# Side-chain recognition between a minibinder and a DMP19 domain protein

The starting design was a 69-residue minibinder whose three helices lay against a largely helical surface of its target, a DNA mimic protein DMP19 C-terminal domain-containing protein from Bacteroidales.

Target sequence: MMQWIKKLFGIRCSEQITEELIERLPADKLCRKYIDGELASDMESEVFDSIMCAVELHAEVINGGFNQYYYNSGGERAQKAEDTFVKLGADRIADVVKRANDQYAANRDELQSVWDGTKEGFAHGYKEKLFDAFDDEYYALMRNDRQLYTMIGTYIKQHPQEFLTGMTE

Starting design: PSEETLREAEKELERLNKEYREGVANRDVEKVNKVYEGLRAFKKKFPDVPVPIDWLITEAKLKTLELRQ

Computed backbone of the complex, before any changes:
Amino acid sequence: MMQWIKKLFGIRCSEQITEELIERLPADKLCRKYIDGELASDMESEVFDSIMCAVELHAEVINGGFNQYYYNSGGERAQKAEDTFVKLGADRIADVVKRANDQYAANRDELQSVWDGTKEGFAHGYKEKLFDAFDDEYYALMRNDRQLYTMIGTYIKQHPQEFLTGMTE
Amino acid sequence: PSEETLREAEKELERLNKEYREGVANRDVEKVNKVYEGLRAFKKKFPDVPVPIDWLITEAKLKTLELRQ
Repeated sequence: MMQWIKKLFGIRCSEQITEELIERLPADKLCRKYIDGELASDMESEVFDSIMCAVELHAEVINGGFNQYYYNSGGERAQKAEDTFVKLGADRIADVVKRANDQYAANRDELQSVWDGTKEGFAHGYKEKLFDAFDDEYYALMRNDRQLYTMIGTYIKQHPQEFLTGMTE
Repeated sequence: PSEETLREAEKELERLNKEYREGVANRDVEKVNKVYEGLRAFKKKFPDVPVPIDWLITEAKLKTLELRQ
């Protein structure tokens, strides 16, 4: 990770990621430190990127639903987010994401044509209820950010070798 | 990317960082949201600049959610 970028956004790495730290921290706190860049870890690793794909999807969906997620992100990382929820053992969430991704793929050309920067264009998918059912399912399964953070932190605790590879010696 | 492009990108990131820090310090959710939007525009304008732009975008969105609490 480029240290000057962390400094620009006020992030200070305070701890080395170790097996002891992974065991000691509560899962949700471990996740927060990891995704916020507070641990000396390989933030350019594939596993970090996969986790951030899931976190990105979560942040958009909990704020404005799948329509907002695809509108803001373009859906470029949507498959990786889906795969990450599978990896995390969140099969029911992964299924919701898969079906929402399929719905977006089926409607991509229409949505991208109406998404012209206007409120009316943005609202088209909501008016047509393209993602309402998936939004409702996601909200029922993922009640808050802490649930996601606990899930990710639990994965880190179960697979420490994936998070320590940049720290060999 | 060219040295000109890298210099342009660094200047823009410094500007967004200043706005981010001011927004967070003042708990100004709309300013932090504008930084989020600016980071998405940065990704489109500077796709080849080697910065962790997806991480920055996600952190800014998470901060807007936190500040709304």

All structures and binding effects described here were inferred by computation, and none was measured.

Binder helix 1 rested on target W4, L8 and F9, while helix 2 reached target E60 and N72. The loop that followed touched the target's N-terminal segment. Helix 3 made the broadest contact, setting W55 among target I11, M43, F48 and M52, with salt bridges on either side, from D54 to target R77 and from K61 to target E60.

Each candidate was made from the best design so far and compared with it. Residues belong to the binder unless marked as the target's.

## 1. L65->Y

L65, late in helix 3, lay against target A59 and N63. Its swap to tyrosine was strongly disfavored by the calculation. Y65 kept both neighbors and hydrogen-bonded to the backbone of target A59, while N17 lost its bond to the backbone of target F9. The larger ring may have fitted poorly enough to outweigh its new hydrogen bond.

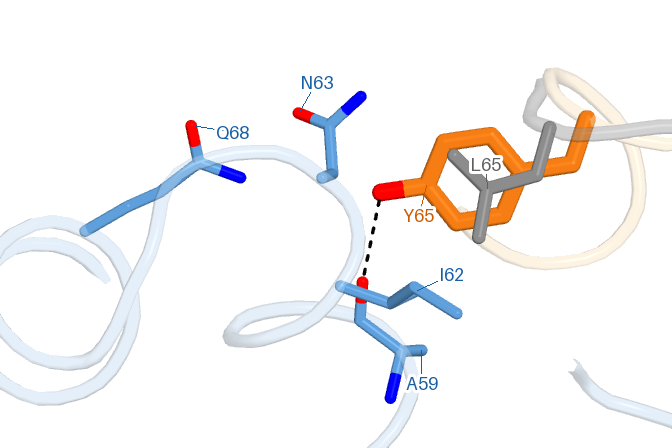
L65->Y beside target A59, I62, N63 and Q68, with the old side chain gray, the new one orange and target residues blue. The close-ups each come from a single predicted structure, whose polar contacts are dashed; the text follows the consensus of the predictions, so the two can differ.

## 2. R68->M

At the end of helix 3, R68 only grazed target N63. Methionine here was predicted to stabilize the complex, and the swap was carried forward. M68 was just as peripheral. Elsewhere, P52 gained contact with target M2, and K61 lost contact with target A59. These small shifts did not clearly explain the gain.

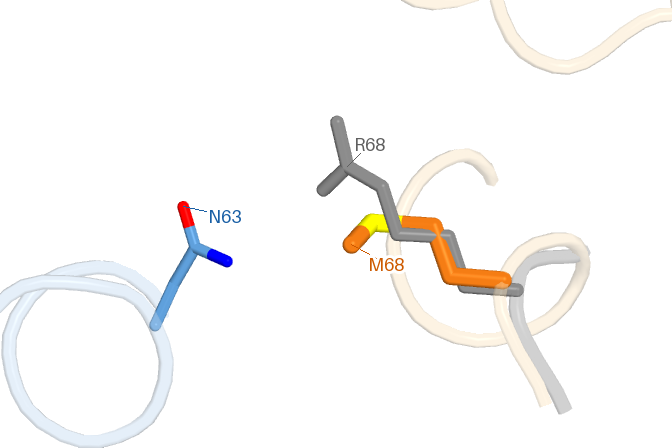
R68->M near target N63.

## 3. L39->V and D54->Q

This candidate altered L39 in helix 2, which brushed target F9, and D54 in helix 3, which paired with target R77. Together the swaps were predicted to destabilize the complex greatly. V39 made no lasting target contact. Q54 hydrogen-bonded to target E56 and R77 but could not form a salt bridge, and R40 lost its bridges to target E56 and E60. Lost charge pairing was a plausible cause, though the shorter valine may have contributed.

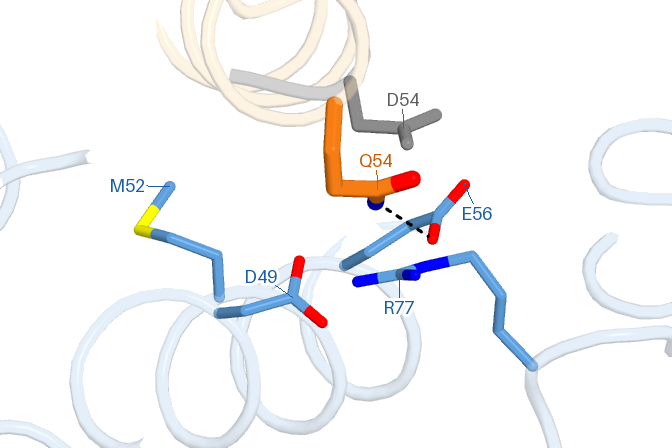
D54->Q with target D49, M52, E56 and R77.

## 4. V51->M

In the best design so far, the loop residue V51 touched target I5. The calculation heavily disfavored methionine in its place. M51 touched the same residue, so the contacts gave no explanation. A compact, branched valine may have held the loop in shape better than a long, flexible chain.

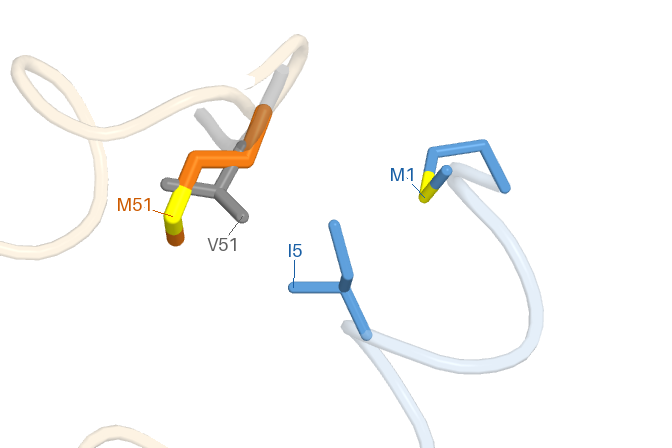
V51->M beside target M1 and I5.

## 5. R40->Y

From helix 2, R40 formed salt bridges with target E56 and E60, and lay against target N72 while hydrogen-bonding to its backbone. Tyrosine was predicted to destabilize the complex. Y40 retained only the packing, and K61 also lost its bridge to target E60. A neutral ring was probably a poor substitute for a cation beside this acidic patch.

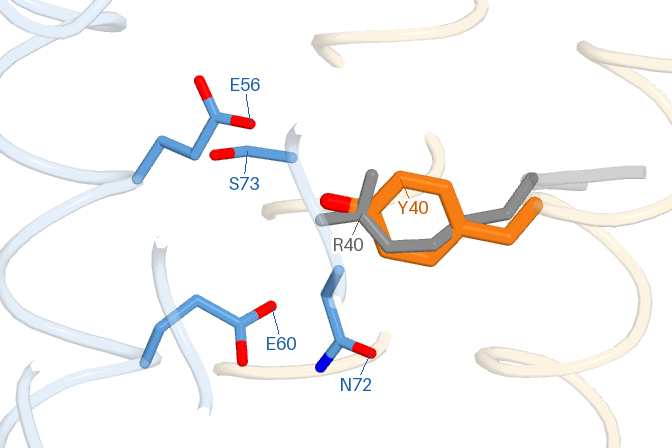
R40->Y with target E56, E60, N72 and S73.

## 6. E59->L and A60->V

Two neighbors in helix 3 changed together: E59, which sat against the like-charged target D36, and A60, which had no consistent target partner. The pair was favored by the calculation, and both swaps joined M68 in the best design so far. L59 packed against target I11 and D36, whereas V60 made no steady contact at this stage. Trading charge repulsion for nonpolar packing was the likeliest benefit, although neither swap was tried alone.

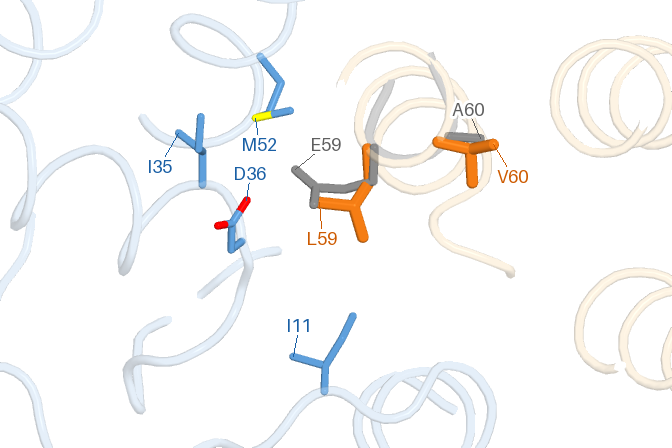
E59->L and A60->V with target I11, I35, D36 and M52.

## 7. K61->H

K61 in helix 3 made a salt bridge to target E60 and a hydrogen bond to target N63. With histidine there, the candidate was disfavored by the calculation. H61 rested on target A59 and E60 but made neither polar interaction. Shorter and mostly uncharged, histidine presumably could not stand in for the lysine's ammonium group.

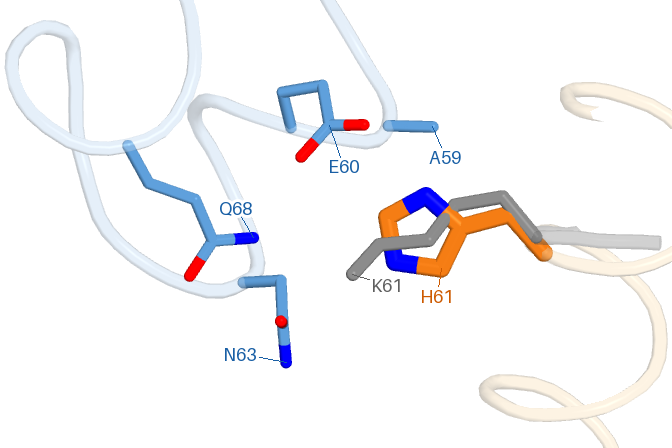
K61->H among target A59, E60, N63 and Q68.

## 8. Y20->V and P52->Y

Y20 in helix 1 leaned on target F9, and P52 in the loop touched target M2 and I5. The double swap was predicted to destabilize the complex. V20 still reached target F9, while Y52 met target M2 and E44 but not I5. R21 also lost its hydrogen bond to the backbone of target L8. The cost could have come from a looser loop without proline, from valine's modest helix propensity, or from both.

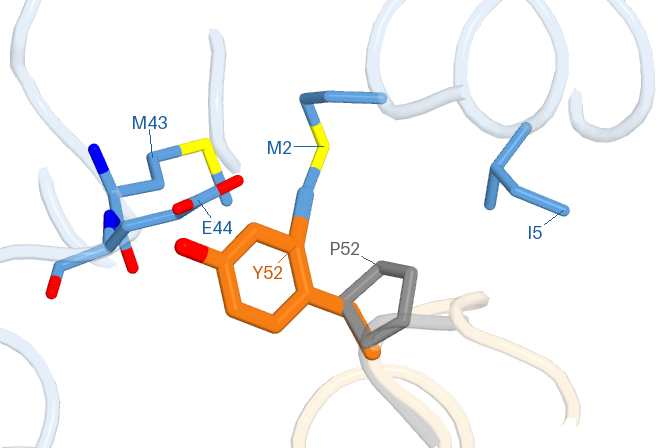
P52->Y with target M2, I5, M43 and E44.

## 9. K61->I

The lysine that bonded to target E60 and N63 was next swapped for isoleucine. The calculation disfavored the change. I61 packed against target A59, E60 and N63, and L62 gained contact with target A59, but the salt bridge and hydrogen bond were gone. As with histidine, packing apparently could not repay the loss of these polar interactions.

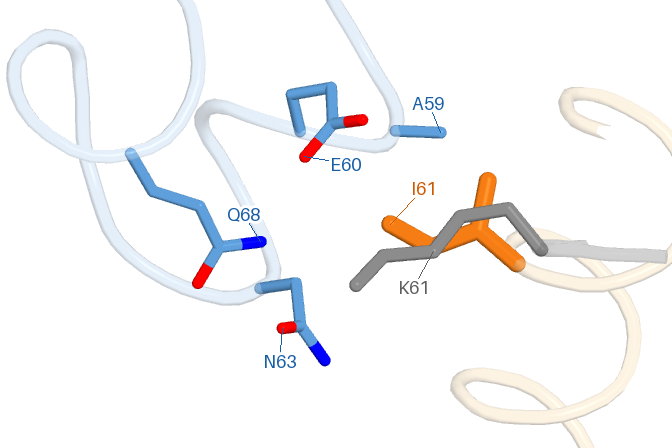
K61->I among target A59, E60, N63 and Q68.

## 10. W55->I

W55 in helix 3 touched target M2, K6, I11, M43, F48 and M52, and hydrogen-bonded to the backbone of target I35. Replacing it with isoleucine was predicted to destabilize the complex. I55 reached only target M43, F48 and M52. The pocket seemed to call for more than hydrophobicity, since the indole supplied both a broad surface and a hydrogen-bond donor.

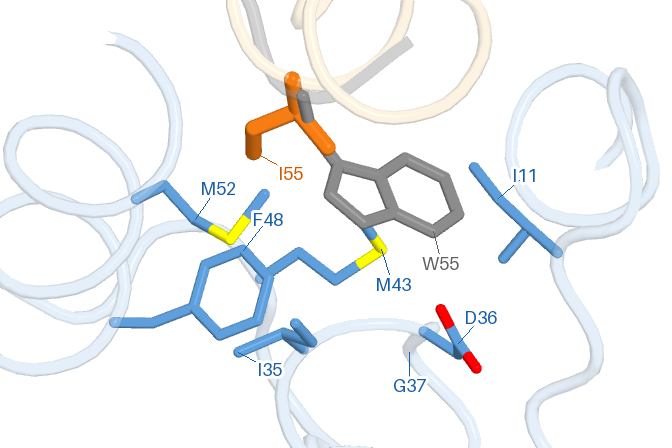
W55->I with target I11, I35, D36, G37, M43, F48 and M52.

## 11. Y36->R and D54->Q

Y36 in helix 2 hydrogen-bonded to target E60 and N72, while D54 bridged to target R77. The candidate changing both was strongly disfavored by the calculation. R36 found no steady partner despite the acidic surface nearby. Q54 lay against target R77 and hydrogen-bonded to target E56, without a salt bridge. Both candidates containing Q54 fared very poorly, which suggested a role for the negative charge, but neither isolated it.

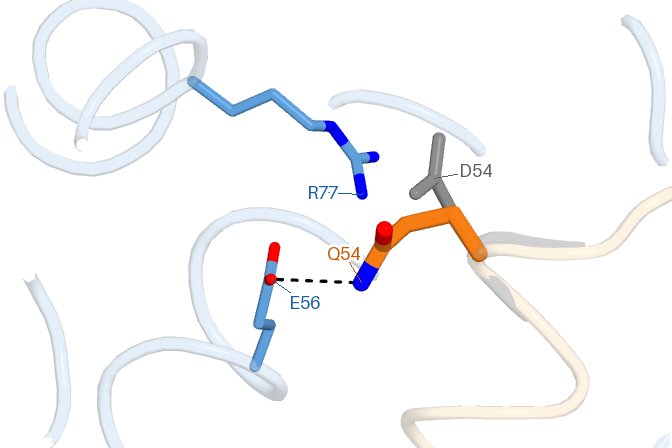
D54->Q beside target E56 and R77.

## 12. Q69->M

The C-terminal Q69 made only glancing contact with target D145. Methionine left the predicted stability essentially unchanged and was not kept. M69 had no persistent target contact, so the chain end probably contributed little with either side chain.

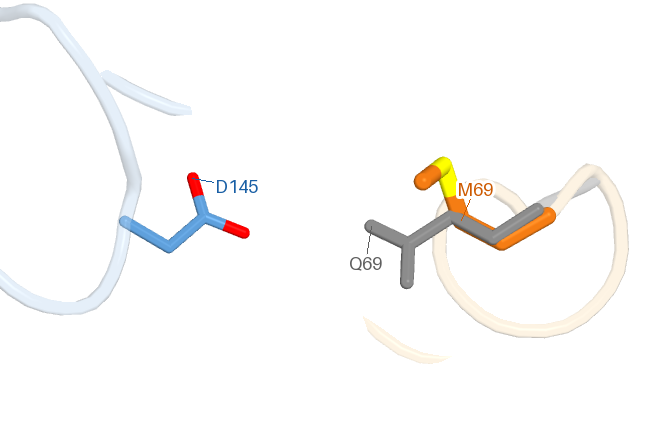
Q69->M near target D145.

## 13. E10->Y

E10 in helix 1 rested against target W4. Tyrosine was neither favored nor disfavored by the calculation, and glutamate stayed. Y10 touched target M1 as well as W4, but extra contact with the tip of the target chain appeared to be worth little.

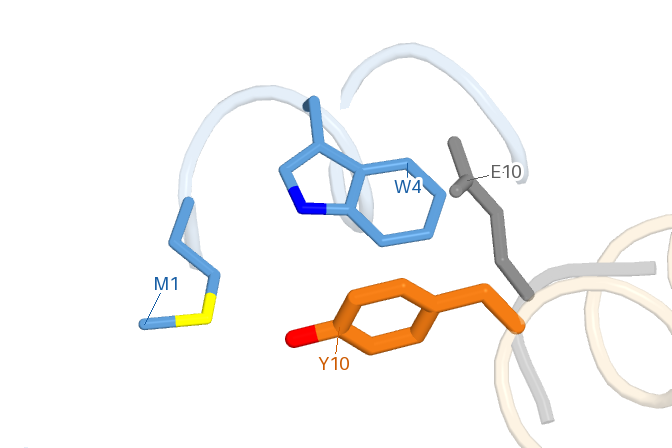
E10->Y beside target M1 and W4.

## 14. N17->G

N17 in helix 1 packed against target L8 and F9 and hydrogen-bonded to the backbone of that leucine. Removing its side chain was predicted to stabilize the complex, and this candidate became the best design so far. G17 scarcely reached either residue, but E14 gained packing with target W4 and L8, and R21 with target L8. Although glycine usually weakens a helix, the freed space may have let its neighbors settle closer to the target.

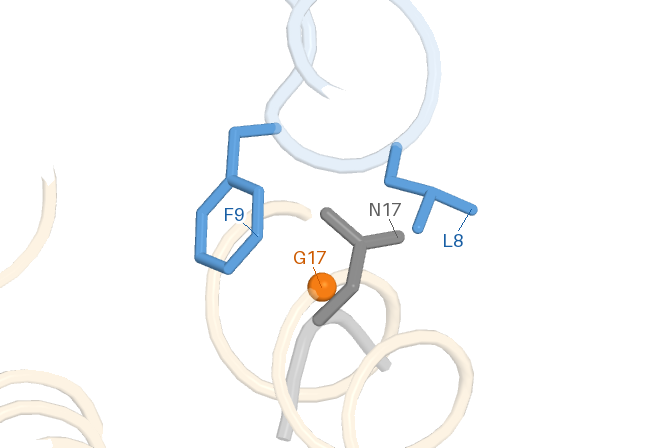
N17->G beside target L8 and F9.

## 15. Y20->M

Y20, still against target F9, was this time swapped alone. The calculation rated methionine about equal to tyrosine, which was retained. M20 preserved the contact, and L16 also came to touch target F9. A flexible nonpolar chain seemed able to cover this ring as well as an aromatic one did.

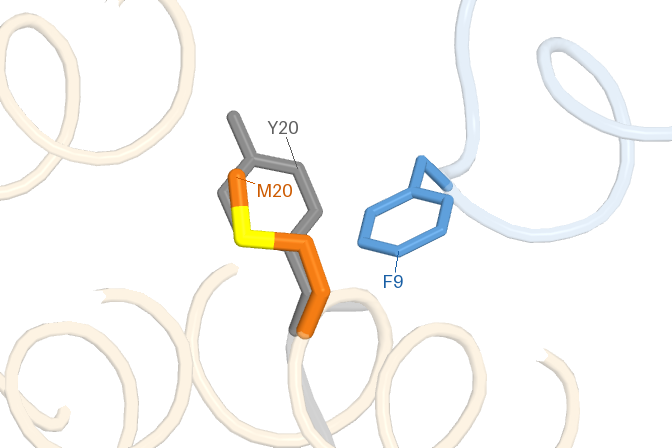
Y20->M next to target F9.

## 16. N33->E

N33 in helix 2 had no regular contact with the target. Glutamate made no appreciable difference to predicted stability and was not adopted. E33 likewise lacked a partner, and its charge was probably too far from the target to matter.

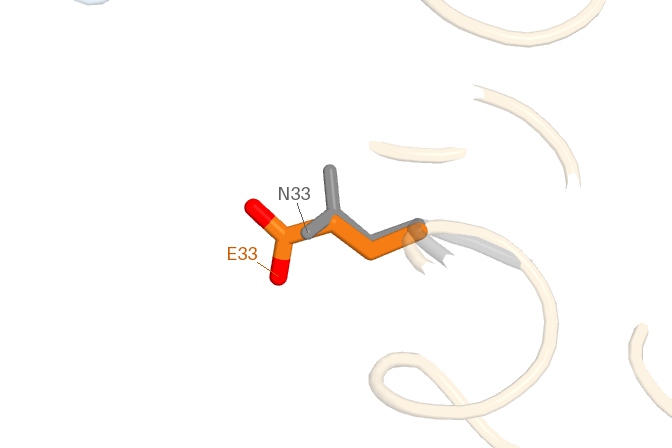
N33->E, with no target residue near enough to be drawn.

## 17. E10->Q

This swap removed the charge from E10, the helix 1 neighbor of target W4. The complex was predicted to be about as stable as before, so the swap was set aside. Q10 made the same contact. Taken with the tyrosine result, this suggested a tolerant position where charge mattered little.

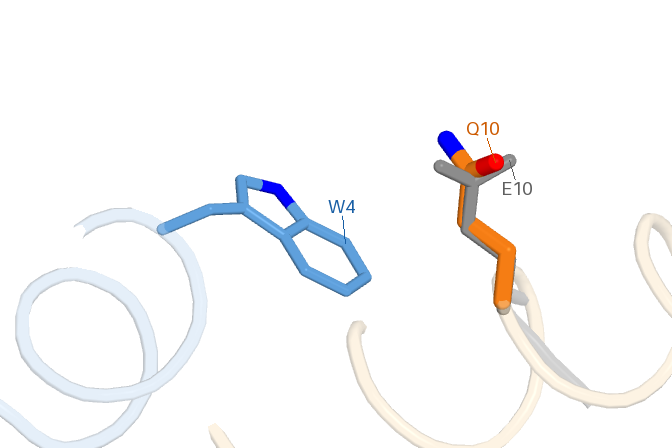
E10->Q next to target W4.

## 18. E14->A

E14 in helix 1 lay against target W4 and L8. The calculation showed no clear preference between alanine and glutamate, and E14 remained. A14 touched only target L8, while L13 gained contact with target I5 and F9. That added packing may have offset the loss.

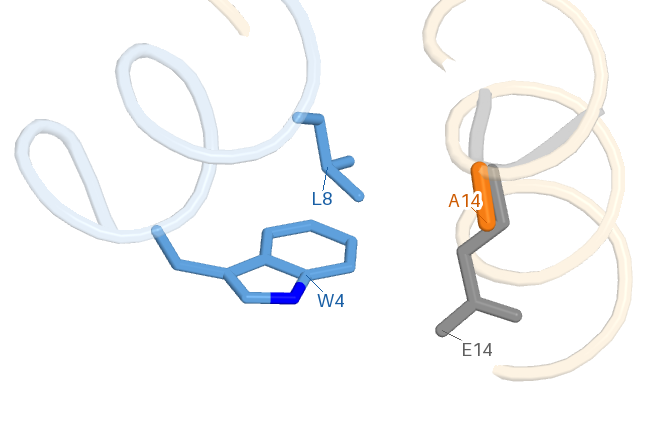
E14->A beside target W4 and L8.

## The final design and what the target favored

The best design overall carried N17->G, E59->L, A60->V and R68->M. The calculation strongly favored it over the start, and its interface was predicted with confidence.

Final design: PSEETLREAEKELERLGKEYREGVANRDVEKVNKVYEGLRAFKKKFPDVPVPIDWLITLVKLKTLELMQ

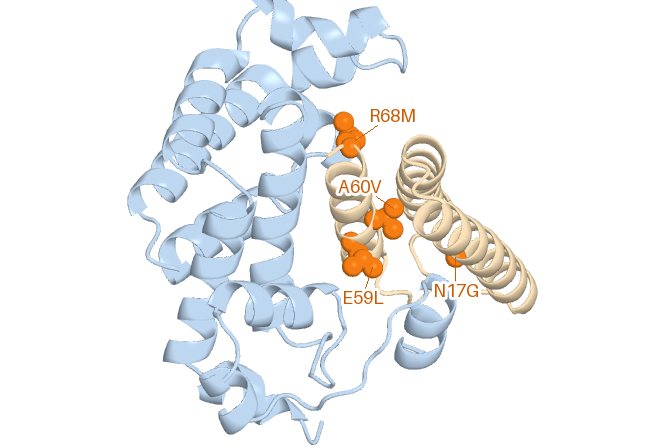
The whole final complex, with the target pale blue, the binder pale orange and the side chains that differ from the start as orange spheres.

The predictions favored an interface built around helix 3, with tryptophan at 55 in the pocket formed by target I11, M43, F48 and M52. L56, T58, L62 and L65 extended the packing, though of these only L65 was varied. L59 and V60 were favored as a pair, and in the final design the leucine touched target I11 and D36 while the valine reached target F9.

Around this core, the predictions favored complementary charges: arginine at 40 and lysine at 61 near the acidic patch of target E56 and E60, and probably aspartate at 54 opposite target R77. Y36 added hydrogen bonds, although its contribution was never isolated. On helix 1, glycine was preferred to asparagine at 17, facing target L8 and F9, and either tyrosine or methionine served at 20. Positions 10, 14, 33 and 69 tolerated the swaps tried. Valine at 51 and methionine at 68 were preferred for reasons the contacts left unclear.

By these predictions, the changes to avoid were neutralizing the salt-bridging residues, shrinking the tryptophan, placing tyrosine at 65 or methionine at 51, and probably setting an acidic side chain against target D36.